# Fitting a nanobody to the helical face of YhbY

A protein surface that mixes acidic side chains, small nonpolar patches and exposed backbone poses a chemical problem: a binder must cover the nonpolar parts without stripping water from polar groups that it cannot partner. The site considered here, on the gammaproteobacterial ribosome assembly RNA-binding protein YhbY, presented such a mixture along an acidic helix and a neighboring strand. All structures and binding outcomes below were computed by a predictive model, and none was measured.

Target sequence: MTQIKLTTEHIKFLKARAHHLDPVLILGDKGVTENFIKEAKNAIAHHELIKIKLAGRDRDERESITDEIVTALNASLIQKIGATIILFKRNHEDPKIIFNFK

Starting nanobody: EVQLVESGGGLVQAGGSLRLFCAASGFTSSVGVMAWLRQAPGKRREWVADILSLGYTDYADSVKDRFTISRDNAKNTVSLQMNSLKPEDTAIYFCARRRPPKGGIVGAGEEDYQYWGQGTQVTVSS

Folding the sequences together gives this model.
């Protein structure tokens, strides 16, 4: 079971920062594939905070896909907005996002 | 209607093996995290293993290298091969489907699962 703990203040900070992001990935017609997961892992390692669009799916399928993506990436789900999800994962070797309070 | 039905539990000697099966029905898609959890007497249900539709797996440290979770998406079944069983593995074993995560908070434990089977008893005698 993947567990990632962020405080409420971390989440508020990340939501505000994510507001202006463009999706780095859009889920294709083939759905969640090994290549999609590989690309998502690369993207989140580079940016730490990414936006992914899951267009073309109903709500129940999007929720299941979200769970699998979060699990496969070992990431935190910051927000769901319609067909868009926002994920965060700290890159301990090359941190990108700086929290002002620790 | 979503249903999960476990089978394969029983009484076994320490060092022995059992294979549990979970038949899933009523889901519209094979996408979704499936898991096994267990509950020993007087304890909370604890996570044992999970598996994604693509076949990625993860295991609790206490069962790693002894248990193997597997999944057949065409048959909508999940199984748990349990080897080198110990008395501390004695529990009711539940098949479960994970609840989609809530934003910003990742919970640990039984409240993170939306659908449950009735459970199957595994008893390991010393």
């Amino acid at each position: 079971m993947t567990q990632i703990k962020l405080t409420t203040e971390h989440i508020k900070f990340l939501k505000a920062r994510a507001h202006h992001l463009d999706p780095v990935l859009i889920l294709g017609d083939k759905g969640v594939t090994e290549n999609f997961i590989k690309e998502a892992k690369n993207a989140i390692a580079h940016h730490e905070l990414i936006k992914i669009k899951l267009a073309g799916r109903d709500r129940d399928e999007r929720e299941s896909i979200t769970d699998e993506i979060v699990t496969a990436l070992n990431a935190s789900l910051i927000q769901k907005i319609g067909a868009t999800i926002i994920l965060f994962k700290r890159n301990h070797e090359d941190p990108k996002i700086i929290f002002n309070f620790k | 209607e979503v249903q999960l039905v476990e089978s394969g539990g029983g009484l076994v000697q320490a060092g022995g093996s059992l294979r549990l099966f979970c038949a899933a029905s009523g889901f519209t898609s094979s996408v979704g995290v499936m898991a096994w959890l267990r509950q020993a007497p007087g304890k909370r249900r604890e996570w044992v293993a999970d598996i994604l539709s693509l076949g990625y797996t993860d295991y609790a440290d206490s069962v790693k290298d002894r248990f193997t979770i597997s999944r057949d998406n065409a048959k909508n079944t999940v199984s748990l091969q349990m080897n080198s069983l110990k008395p501390e593995d004695t529990a009711i074993y539940f098949c479960a489907r994970r609840r989609p995560p809530k934003g910003g908070i990742v919970g640990a434990g039984e409240e993170d699962y939306q659908y449950w089977g009735q459970g199957t008893q595994v008893t390991v005698s010393s």

Residues are numbered sequentially along each chain, without an antibody numbering scheme. At the start, the binder's G32 and S53 hydrogen-bonded to target E68, its R98 formed a salt bridge with target D67, and its G104 paired backbones with target L77. Every variant changed the binder and was compared with the working design, the best up to that point.

## 1. Position 105

The first change was I to P at position 105, a CDR3 residue with no lasting target contact. The variant ranked about the same and was not kept. Proline was no more engaged than isoleucine had been.

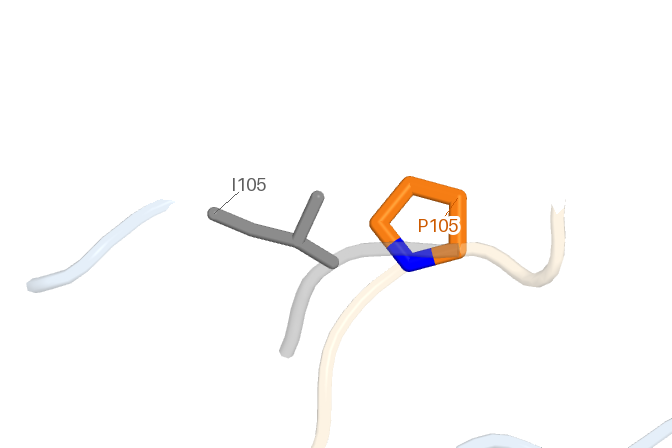
I to P at position 105, with the old binder laid onto the new pose, the old side chain gray and the new orange; target residues, blue in close-ups, are too distant to appear. In every panel, a dashed line is a polar contact in that particular model; the text follows the consensus of the predictions, so the two can differ.

## 2. Positions 31 and 52

This variant combined V to T at position 31 in CDR1 with L to D at position 52 in CDR2. Valine had rested against target S64, I65 and E68, and leucine against target E68, T71 and A72. Predicted affinity fell sharply. No reliable pose emerged. A carboxylate near target E68 was plausibly repelled, although the two changes were not separated.

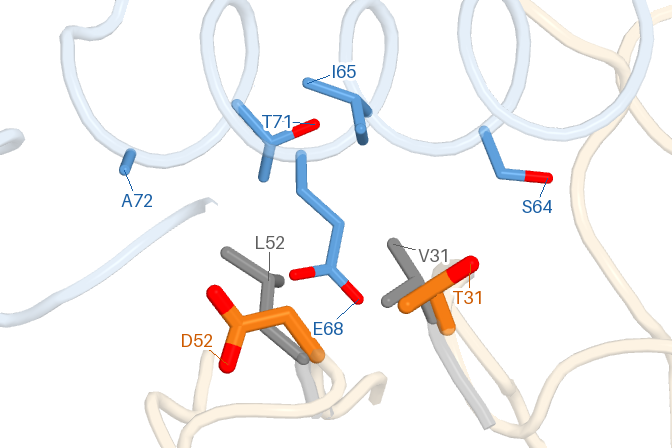
V to T at position 31 and L to D at position 52, laid onto the earlier pose beside target S64, I65, E68, T71 and A72.

## 3. Positions 58 and 103

Next came D to Q at position 58 in CDR2 and G to M at position 103 in CDR3. Aspartate had lacked a steady partner, and glycine had only grazed target L77. The variant ranked far better and became the working design.

Glutamine hydrogen-bonded to the backbone of target T71, and methionine lay against target L77 and I78. Binder Y56 also gained a hydrogen bond to target K41. Removing a negative charge near an acidic helix and adding nonpolar surface at the strand could both have helped.

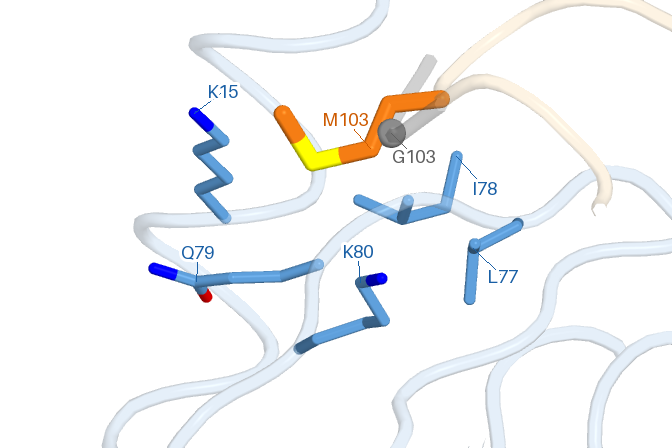
G to M at position 103, with target K15, L77, I78, Q79 and K80.

## 4. Position 52

The single change L to S at position 52 replaced a side chain that now leaned on target E68. This variant was predicted to bind far worse. It could not be placed on the target with confidence, suggesting that leucine supplied nonpolar bulk that a small hydroxyl group could not replace.

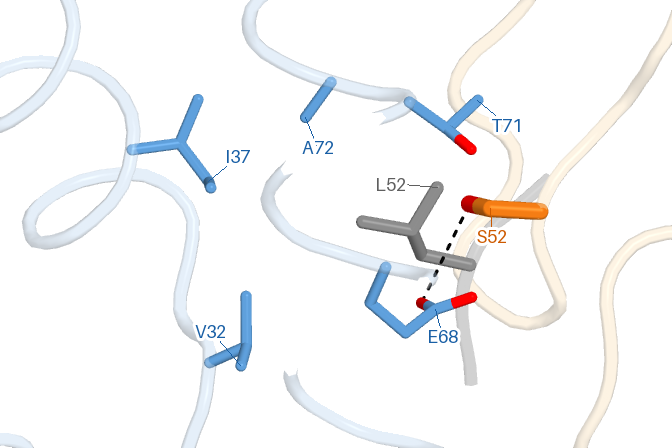
L to S at position 52, with target V32, I37, E68, T71 and A72.

## 5. Positions 50 and 99

D to H at position 50 in CDR2 accompanied R to E at position 99 in CDR3. The old residues had lightly brushed target T71 and D67, respectively. The pair ranked far worse, and the pose became uncertain. Reversing a charge beside target D67 may have caused repulsion, but the histidine could also have been responsible.

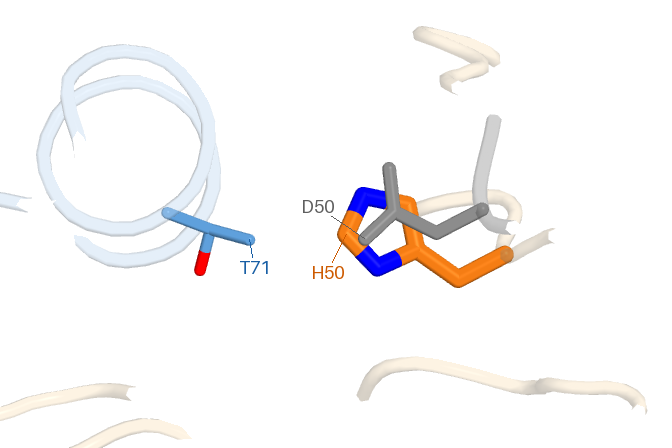
D to H at position 50, with target T71.

## 6. Position 105

I to P at position 105 was tried again, now alongside binder Q58 and M103. Isoleucine still had no consistent target contact. Predicted affinity rose, and proline was carried forward.

It touched target Q3, while binder M103 reached target K80. Proline restricts the backbone and may have steadied a loop shape that was useful only in this background. The same change can have different effects as its neighbors change.

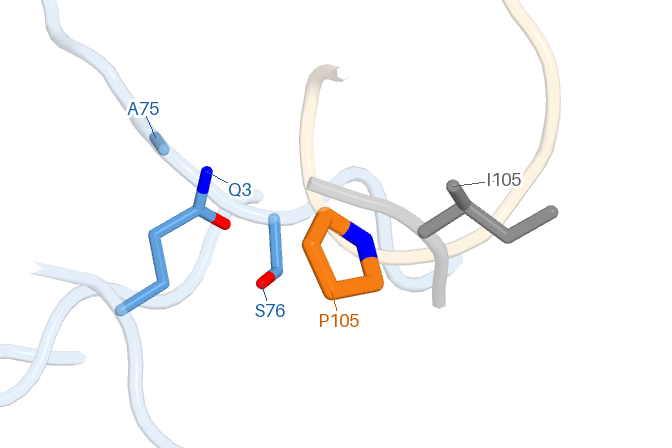
I to P at position 105, with target Q3, A75 and S76.

## 7. Positions 31 and 103

V to I at position 31 was paired with M to G at position 103. Valine had contacted target E61, S64 and I65, and methionine target L77, Q79 and K80. The variant ranked far worse. Isoleucine, though larger, lost target I65, and glycine merely skimmed target L77, so packing thinned in both places.

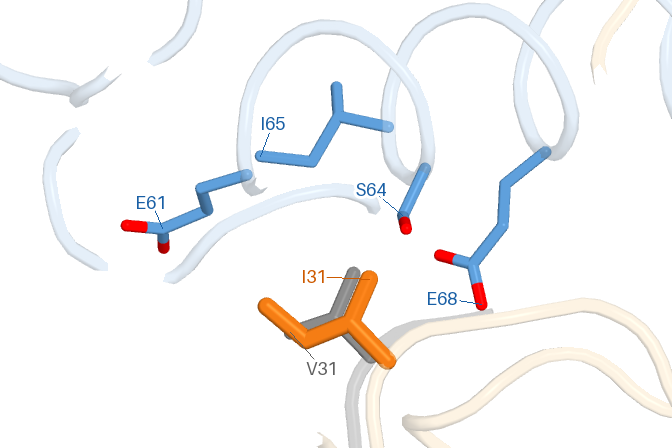
V to I at position 31, with target E61, S64, I65 and E68.

## 8. Positions 99 and 102

R to H at position 99 and K to Y at position 102 replaced CDR3 residues in marginal contact with target D67 and L77, respectively. Predicted affinity dropped steeply. The new residues were equally peripheral, so their contacts did not explain the result. Losing positive charge near an acidic surface may have mattered, as may the withdrawal of binder L54 from target G31 and V32.

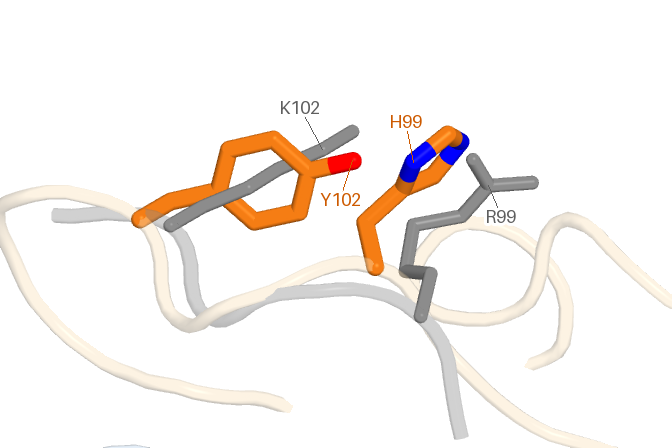
R to H at position 99 and K to Y at position 102, with no target residue near enough to draw.

## 9. Position 103

M to G at position 103, made alone, removed the side chain that covered target L77, Q79 and K80. The variant was predicted to bind worse. Glycine kept only a faint contact with target L77, supporting a packing role for methionine. The loss was smaller than in variant 7, implying that isoleucine at binder position 31 had carried its own cost there.

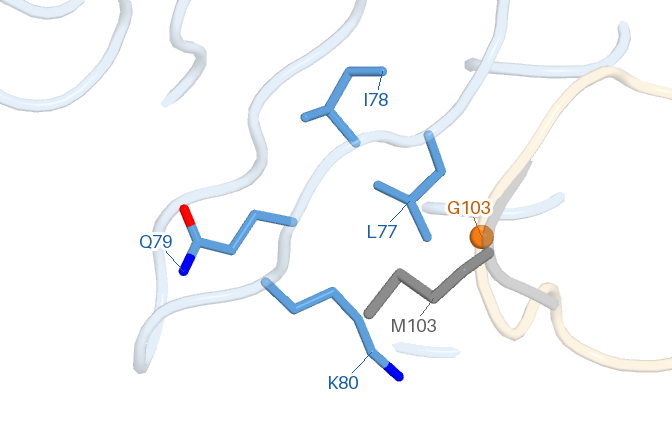
M to G at position 103, with target L77, I78, Q79 and K80.

## 10. Position 58

Q to N at position 58 shortened the amide side chain that hydrogen-bonded to the backbone of target T71. The variant ranked far worse. Asparagine scarcely reached that residue, and the bond from binder Y56 to target K41 also disappeared. An amide apparently needed glutamine's extra methylene to serve here.

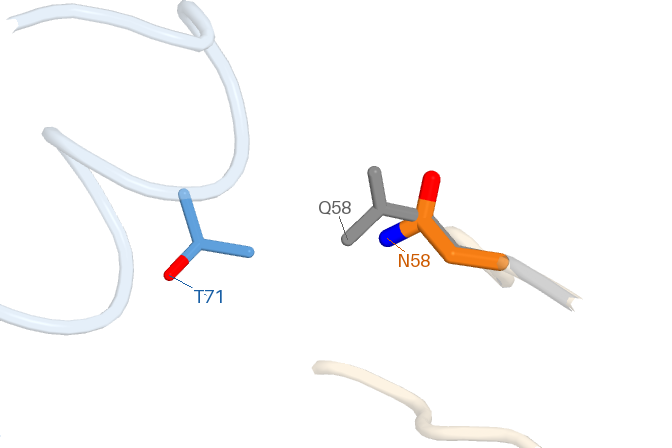
Q to N at position 58, with the old binder laid onto the new pose near target T71.

## 11. Positions 101 and 108

P to L at position 101 came with A to R at position 108, both in CDR3. Proline had sat against target E63, T66 and D67, whereas alanine had no regular partner. The variant was predicted to bind better, and both changes entered the working design.

Leucine packed against target V70 and L77, and its backbone hydrogen-bonded to target D67, plausibly through the amide hydrogen that proline lacks. Arginine bonded to target N74 and the backbone of target T71. Meanwhile, binder M103 moved from the strand to target I11. Neither change could be credited alone.

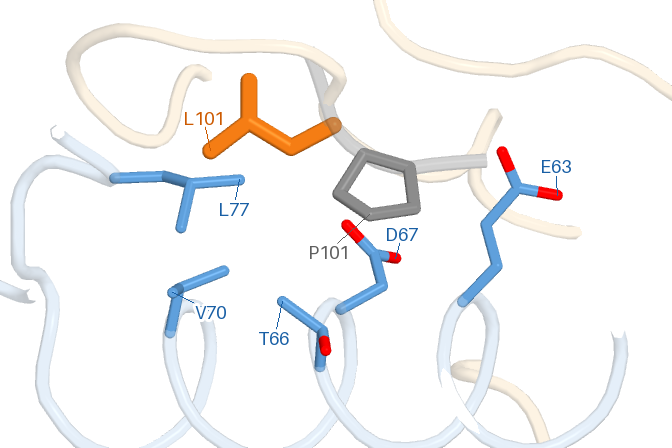
P to L at position 101, with target E63, T66, D67, V70 and L77.

## 12. Positions 100 and 104

The changes were P to R at position 100 and G to D at position 104. Proline had touched target E63, and glycine had paired backbones with target L77. Predicted affinity fell. Arginine made no salt bridge with target E63, and the backbone bond was lost. Either change could have disturbed a loop shaped by proline's rigidity and glycine's freedom.

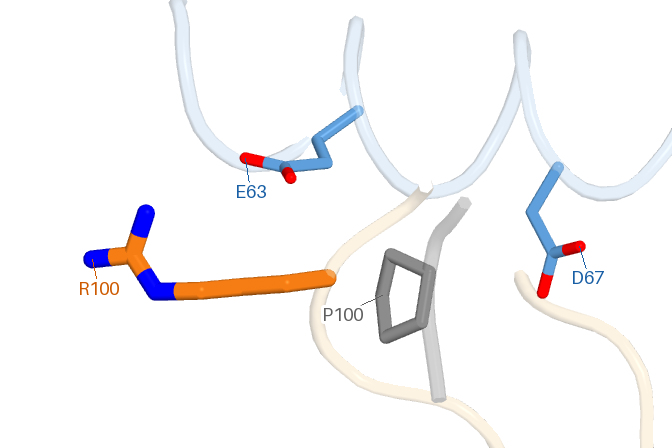
P to R at position 100, with target E63 and D67.

## 13. Positions 31 and 104

V to N at position 31 joined G to T at position 104. Valine had packed against target S64 and I65, while glycine held the backbone of target L77. This combination ranked far worse. Both replacements made only glancing contact, and binder R98 lost its salt bridge to target D67. Added polarity at the first site or branching at the second might have been the cause.

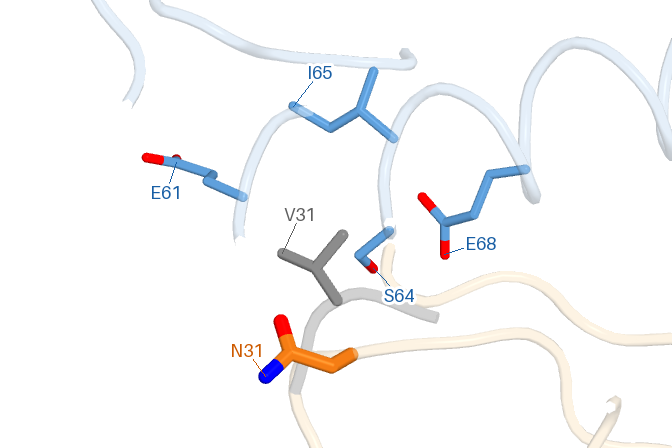
V to N at position 31, with target E61, S64, I65 and E68.

## 14. Positions 52 and 108

L to H at position 52 was combined with R to Q at position 108. Leucine had contacted target E68, and arginine had bonded to target T71 and N74. A large fall in predicted affinity followed.

Histidine hydrogen-bonded to target T71 and the backbone of target E68, but glutamine lost arginine's bonds, and the salt bridge of binder R98 broke. The new bonds apparently did not offset these losses.

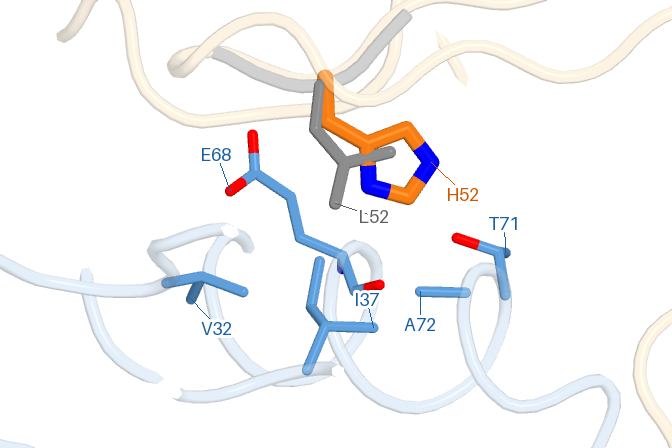
L to H at position 52, with target V32, I37, E68, T71 and A72.

## 15. Positions 104 and 105

G to Y at position 104 and P to W at position 105 introduced adjacent aromatic residues. Glycine had bonded to the backbone of target L77, and proline had brushed target A75 and S76. The variant was predicted to bind far worse.

Tyrosine kept the backbone bond, packed against target I11 and I78, and hydrogen-bonded to target K15. Tryptophan found no stable partner, however, and binder R98, L101 and M103 each lost contacts. The added bulk may have displaced the rest of CDR3.

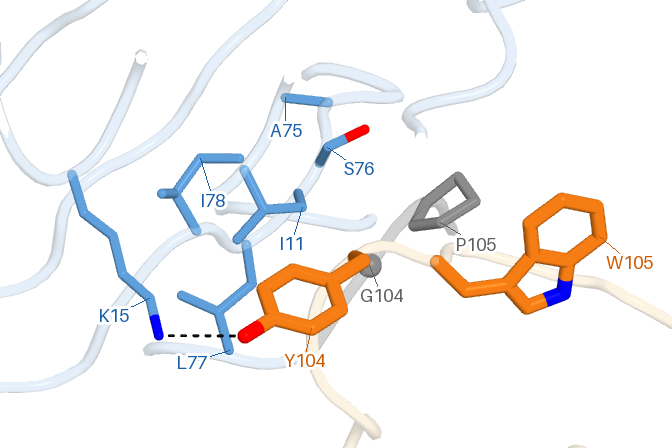
G to Y at position 104 and P to W at position 105, with target I11, K15, A75, S76, L77 and I78.

## 16. Positions 52 and 101

L to Y at position 52 accompanied L to H at position 101. The former leucine had touched target E68, and the latter target D67, V70 and L77. The variant ranked worse. Tyrosine added contacts with target T71 and A72, while histidine kept the backbone bond to target D67 but lost target V70. Aliphatic side chains may have fitted better, though the effects were not separated.

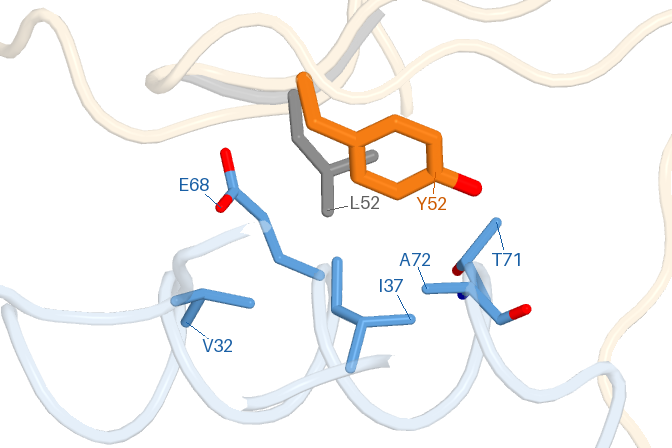
L to Y at position 52, with target V32, I37, E68, T71 and A72.

## What the predictions favored

Variant 11 was the best overall and ranked far better than the start. It carried the new residues Q58, L101, M103, P105 and R108, and its interface was predicted with confidence.

Final sequence: EVQLVESGGGLVQAGGSLRLFCAASGFTSSVGVMAWLRQAPGKRREWVADILSLGYTQYADSVKDRFTISRDNAKNTVSLQMNSLKPEDTAIYFCARRRPLKMGPVGRGEEDYQYWGQGTQVTVSS

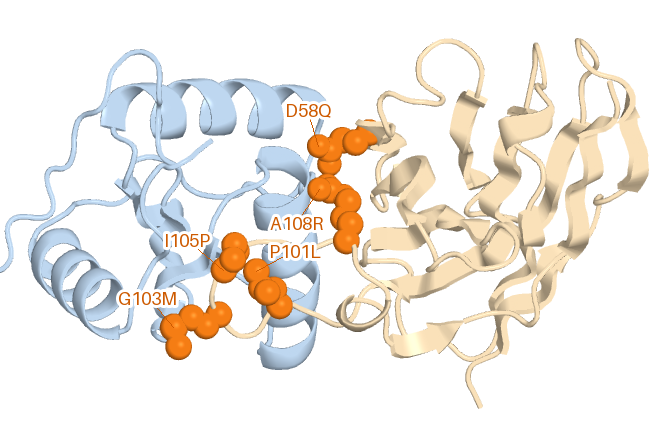
The whole final complex, with the target pale blue, the binder pale orange and side chains that differ from the start as orange spheres.

Along the target's acidic helix, the predictions favored aliphatic packing by binder V31, V33 and L52. Binder G32 and S53 satisfied target E68, and binder R98 paired with target D67. Long hydrogen-bond donors, binder Q58 and R108, reached target T71 and N74. Toward the strand, the favored CDR3 offered nonpolar side chains at L101 and M103, proline at position 105, and backbone pairing through G104 and V106.

The predictions argued most directly against shrinking binder positions 52, 58 or 103. Paired changes also cautioned against replacing binder V31 or G104, adding acidic residues, or removing positive charge from CDR3. Extra local contacts were not favored when they came at the expense of interactions elsewhere in the interface.